Scientist: The target is the HTH-type transcriptional regulator DdrOC, from Bacteroidales, possibly just one domain of it.

Target sequence: MSKELANRVKEICSEKGLQMKDLAAIMNVKPESLSRTLNGNPQLSSLENIAKALNIGIADLFADKVENNIIFSSTTPNSLTSIIVYKDKTYIANTLNELLSHVRMICDE

Starting minibinder: SNEIRIVLIANKLAEPPEKPIEKRKVEKELEYIRRKRRKASGEKARVLAALVRLMKILIFILSQ

Computed backbone of the complex, before any changes:
Amino acid sequence: MSKELANRVKEICSEKGLQMKDLAAIMNVKPESLSRTLNGNPQLSSLENIAKALNIGIADLFADKVENNIIFSSTTPNSLTSIIVYKDKTYIANTLNELLSHVRMICDE
Amino acid sequence: SNEIRIVLIANKLAEPPEKPIEKRKVEKELEYIRRKRRKASGEKARVLAALVRLMKILIFILSQ
Repeated sequence: MSKELANRVKEICSEKGLQMKDLAAIMNVKPESLSRTLNGNPQLSSLENIAKALNIGIADLFADKVENNIIFSSTTPNSLTSIIVYKDKTYIANTLNELLSHVRMICDE
Repeated sequence: SNEIRIVLIANKLAEPPEKPIEKRKVEKELEYIRRKRRKASGEKARVLAALVRLMKILIFILSQ
């Protein structure tokens, strides 16, 4: 996770013409602190701050550079809601078990 | 092109006693998808890559 995250953030910074020190400055943290966060076990709030500073969605931090087809939001207080659209089918899940069941079905098609 | 589109709205997926169990479920599914992806090409490979990313986001949430 941490090596992939650091590399992904560097890619996004490069695309936006930023160095890592510029991102740290936007976030009002020291570059060493940002590096430690990216290479450690960051909290969700840390990823929210990075995404906001880069003007991207959090899911963009988990995408490879080829495709980004996931919208992720953490604003709901306490539940899961997910929608997957695949081959003109819509899968709506409100629990992790439902989501994993839909994922398995799509995976096996 | 985007053969699959995913919207995920989630803050918590489990309370602390259930988190390791739920995390293991997602980790098992990630491994299953990765095995399928290694044998896939074209559209299927792109769909499976999106599902891998989804599993990684879920694992991240469950690791909080």

Colleague: Every structure and binding outcome here is a prediction, with no measured affinity behind it.

Scientist: What does I33→L do in the binder's first helix?

Colleague: Computed binding is essentially unchanged. Leucine keeps isoleucine's contact with target C107 and also reaches V103, while binder K36 loses its salt bridge to target D108. Either hydrophobic shape seems to fit, and the starting design remains the running best.

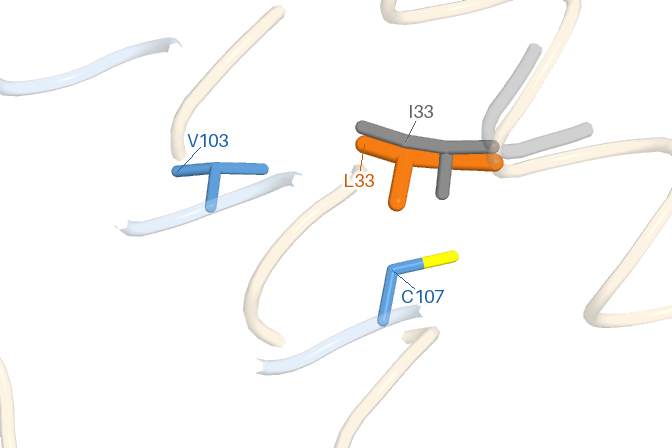
Binder I33→L beside target V103 and C107, with the old side chain gray, the new one orange and target residues blue. Only one of the repeated predictions is pictured each time, with dashes for its possible hydrogen bonds; the description keeps to bonds found in a majority of the models.

Scientist: And V7→E + E29→Q?

Colleague: Predicted binding holds level, so neither is kept. On the binder's strand, E7 retains the backbone hydrogen bond to target I83 but stops packing against I71. In the first helix, Q29 trades a salt bridge with target R104 for a hydrogen bond to L100's backbone and contact with V103 and R104.

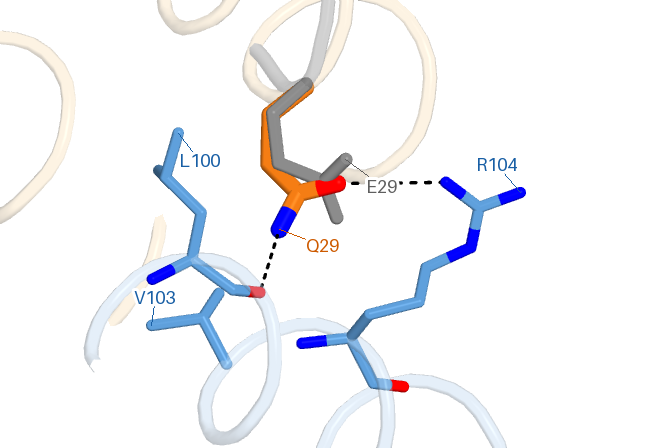
Binder E29→Q with target L100, V103 and R104.

Scientist: What about V7→I + I9→K, both on the strand?

Colleague: Computed binding goes up, making this the running best. I7 keeps the backbone bond to target I83 but loses contact with I71. K9, like the isoleucine before it, lies against target T76 and bonds to T81's backbone. Nearby, binder N11 gains contact with target T76 and a backbone bond to S79. Lysine may suit these polar surroundings, but neither mutation can be credited alone.

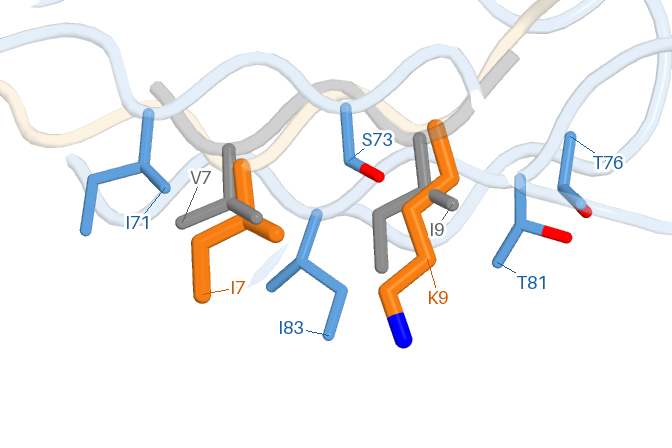
Binder V7→I and I9→K with target I71, S73, T76, T81 and I83.

Scientist: How does K56→R fare in the second helix?

Colleague: It makes no appreciable difference to predicted binding and is dropped. Arginine preserves the salt bridge to target E4, and adds packing and a backbone hydrogen bond at F62. Either positive side chain appears adequate.

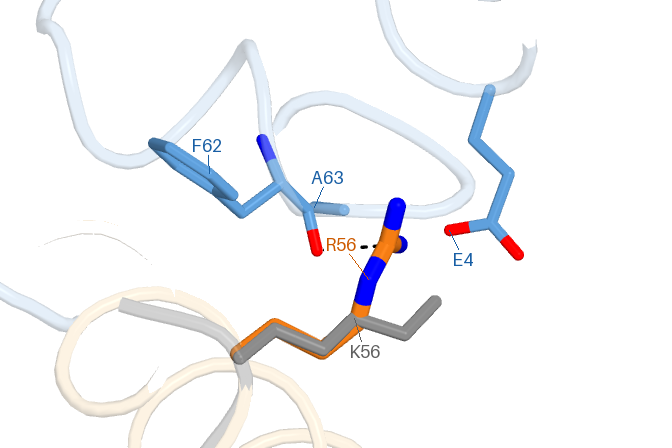
Binder K56→R near target E4, F62 and A63.

Scientist: What happens with E3→W + L8→Y?

Colleague: Computed binding falls sharply. Loop position 3 only grazes the target with either residue. On the strand, L8 nestles against target F72 and L80, with backbone bonds to I71 and S73. Tyrosine loses the L80 contact and the I71 bond. Its bulk may disturb the strand pairing, though the tryptophan could also contribute.

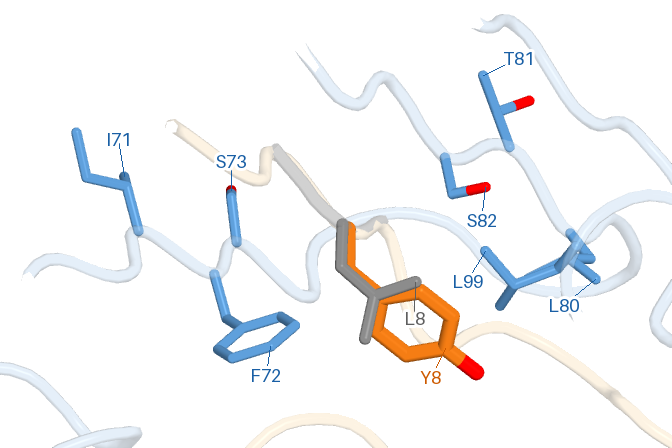
Binder L8→Y with target I71, F72, S73 and L80.

Scientist: Next is K44→P + A50→K, in the second helix.

Colleague: The pair is predicted to impair binding. K44 hydrogen-bonds to the target's backbone at I106, C107 and E109, whereas proline holds no lasting contact. K50 reaches target N69, which alanine hardly touches. Losing lysine's hydrogen bonds is a plausible cause, but the two effects can't be separated.

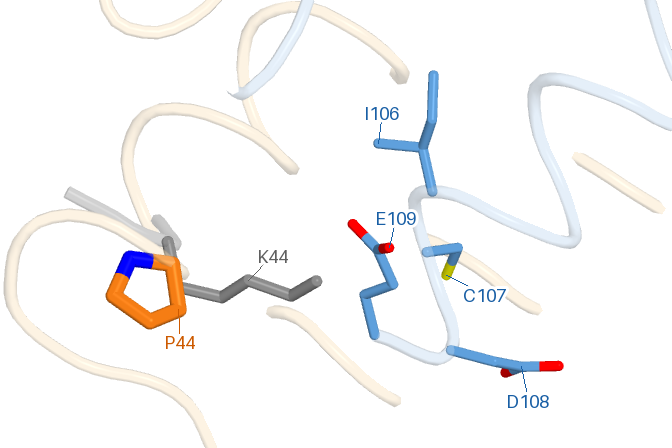
Binder K44→P beside target I106, C107, D108 and E109.

Scientist: And F60→Y, toward that helix's end?

Colleague: The design ranks about the same, so phenylalanine stays. Both rings sit against target P42, L44, L47 and F62. Tyrosine adds a hydrogen bond to P42's backbone, with no evident benefit.

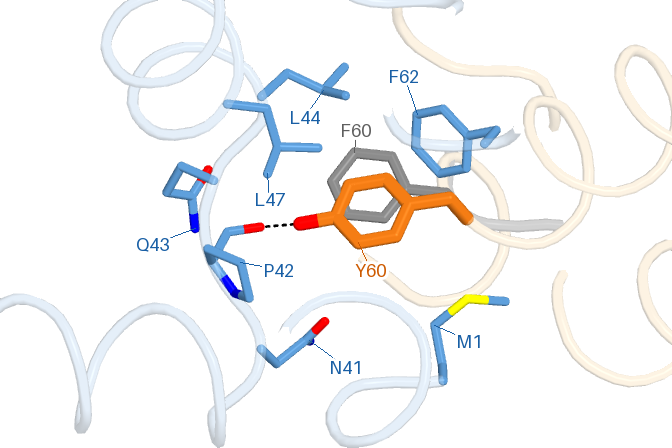
Binder F60→Y among target P42, L44, L47 and F62.

Scientist: What does the round with K12→G show?

Colleague: Computed binding stays put, and the mutation isn't retained. This loop lysine only brushes target S79, and glycine only brushes N78. Neighboring binder residues K9 and N11 shift toward target T75, suggesting an adaptable edge of the interface.

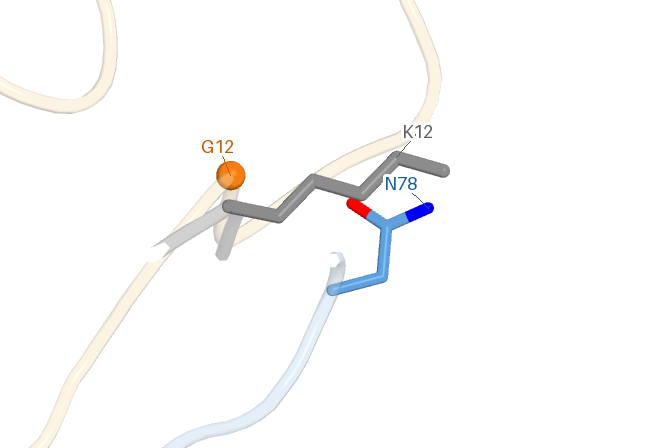
Binder K12→G near target N78.

Scientist: How about A10→Y, on the strand?

Colleague: That ranks lower. Both residues make the backbone bond to target S73, but alanine touches L80, while tyrosine lies against F72 and S79. Binder L13 also loses its contact with target L80. The large ring may crowd that hydrophobic patch.

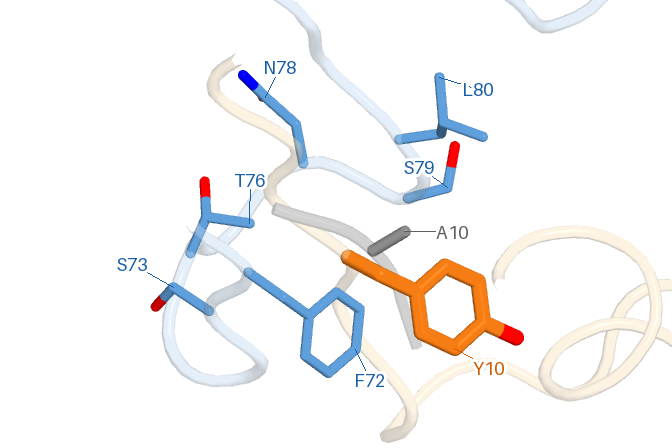
Binder A10→Y with target F72, S73, S79 and L80.

Scientist: What comes of N2→R, in the binder's opening loop?

Colleague: Predicted binding is about level, so it isn't carried forward. Asparagine scarcely meets target E67, while arginine forms a salt bridge with it and touches N69. Charge pairs on flexible ends often add little, perhaps because water competes for them.

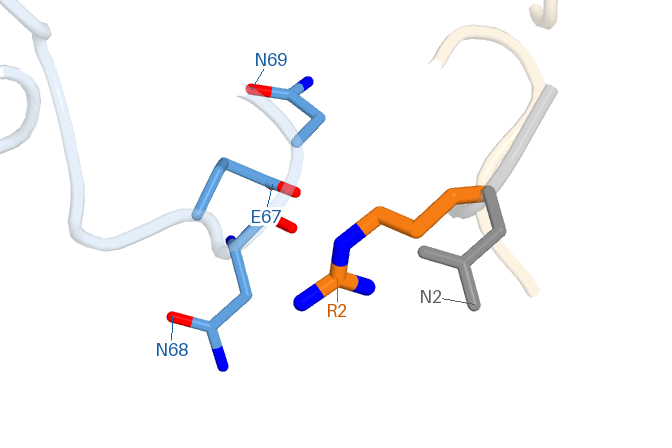
Binder N2→R near target E67, N68 and N69.

Scientist: And I4→Y + Y32→K?

Colleague: Computed binding goes down. I4, just before the strand, packs against target I84, Y86 and I106, but tyrosine only skims V85 and Y86. In the first helix, Y32 lies along target R104, C107 and D108 and hydrogen-bonds to D108, whereas lysine just grazes the like-charged R104. Either loss could be responsible.

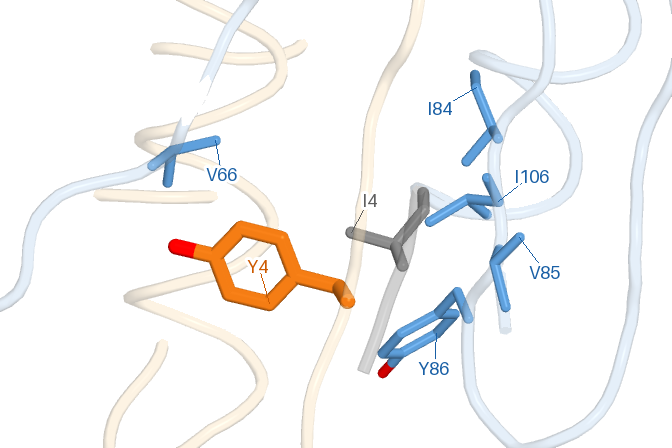
Binder I4→Y with target I84, V85, Y86 and I106.

Scientist: What about I4→A + R53→K?

Colleague: This design ranks lower than the running best. A4 makes a backbone hydrogen bond with target N69 but gives up isoleucine's hydrophobic contacts. In the second helix, K53 keeps arginine's contacts with target A63 and I70, adds A59 and F62, and hydrogen-bonds to N68. Lost packing at position 4 is a reasonable suspect, although this round doesn't isolate it.

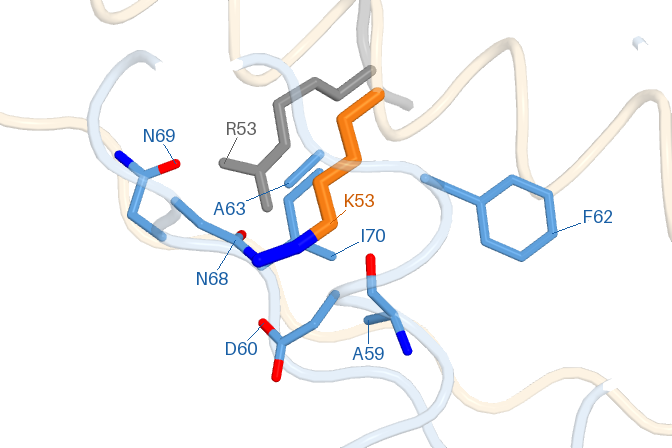
Binder R53→K with target A59, F62, A63, N68 and I70.

Scientist: How does L54→F do, next door?

Colleague: It is predicted to impair binding. Leucine sits loosely near target I70, I84, L99 and V103, and phenylalanine packs against the last two. However, binder L8 loses contact with target L80, and binder N11 with T76 and S79. The bigger side chain may be nudging the strand out of place.

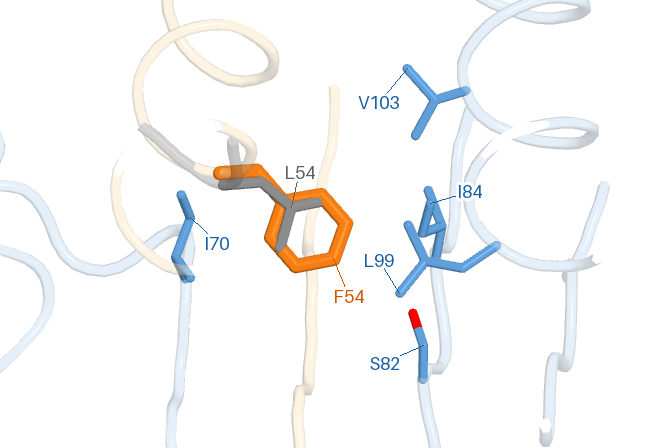
Binder L54→F among target I70, I84, L99 and V103.

Scientist: And R53→A by itself?

Colleague: It is predicted to improve binding, and joins I7 and K9 in the running best. Alanine keeps the contact with target A63 and gives up I70, while binder R37 gains a salt bridge to target D64. A small, helix-favoring residue may fit more easily than a long, charged one, though the contacts don't settle the reason.

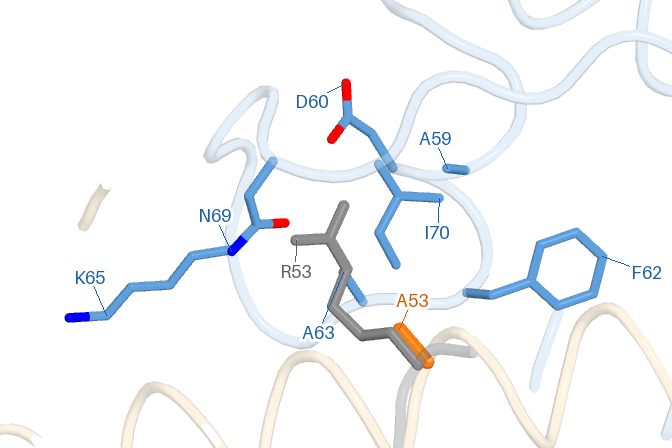
Binder R53→A near target A59, F62, A63 and I70.

Scientist: What does R5→K change?

Colleague: Computed binding hardly moves, so arginine stays. Both residues pair with target V85 through the strand's backbone, which doesn't depend on which positive side chain is present.

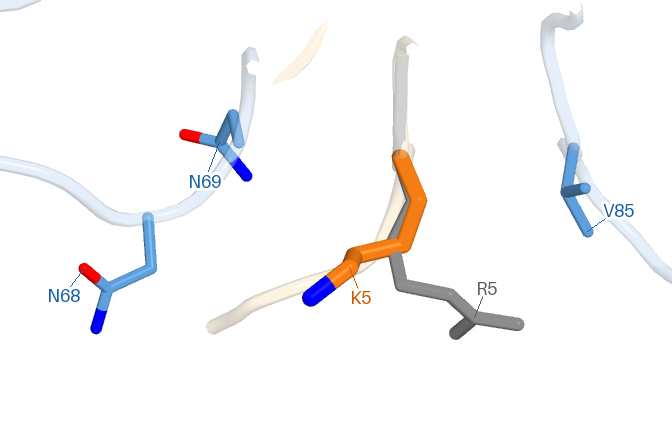
Binder R5→K with target N68, N69 and V85.

Scientist: And F60→Y again, now with A53 present?

Colleague: This time computed binding goes down. Tyrosine keeps the ring's contacts with target L44, L47 and F62 and again bonds to P42's backbone. Binder Q64 swaps its hydrogen bond to target L44's backbone for one to N41. The contacts don't clearly explain why a previously neutral mutation now carries a cost.

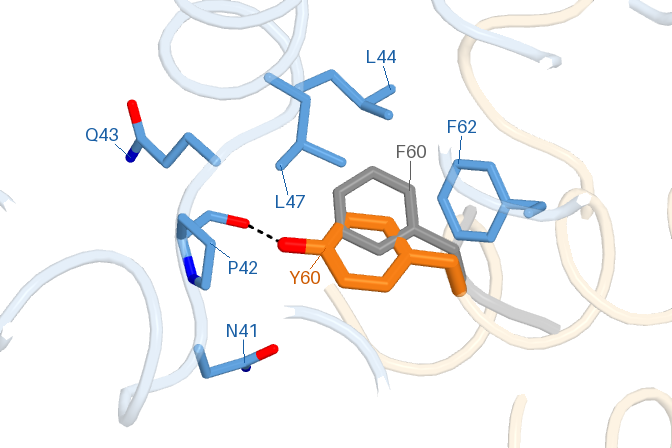
Binder F60→Y with target N41, P42, L44, L47 and F62.

Scientist: Which design is best overall?

Colleague: The one carrying V7→I + I9→K + R53→A. It ranks far higher than the start, with a confidently predicted interface.

Its sequence is: SNEIRIILKANKLAEPPEKPIEKRKVEKELEYIRRKRRKASGEKARVLAALVALMKILIFILSQ

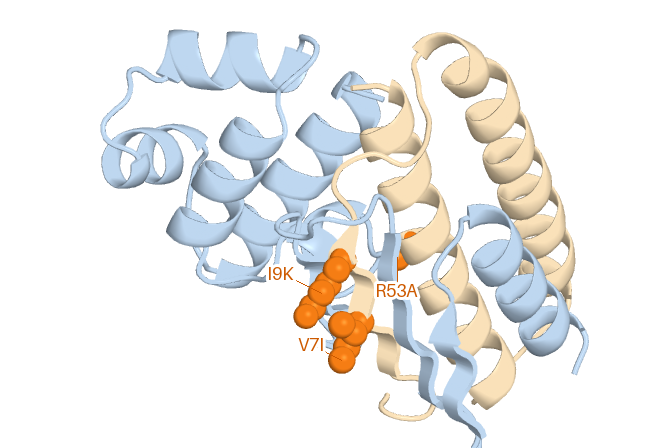
The whole final complex, with the target pale blue, the binder pale orange and side chains that differ from the start as orange spheres.

Scientist: So what does this target want from a binder?

Colleague: The predictions favor a strand at binder positions 5 to 10, pairing through its backbone with target N69 to S73 on one side and T81 to V85 on the other. They favor compact hydrophobic side chains at binder 4, 6 and 8, alanine at 10, and I7 together with K9.

In the binder's second helix, the favored design sets L51 and M55 against the target helix around V103, and I57, F60 and I61 against the patch spanning L44, F62 and F72. Alanine is preferred to arginine at 53, and leucine to phenylalanine at 54. Around the edge, it keeps binder Y32 and K44 hydrogen-bonded to the target's C-terminal end, and a positive charge at 56 facing target E4.

The predictions disfavor larger aromatic residues at 10 and 54, and tyrosine at 60 is neutral at best. Tyrosine at 8, proline at 44 and replacements for I4 or Y32 are also suspect, though seen only in pairs. Added contacts alone are a poor guide here, since several mutations make new ones without raising computed binding.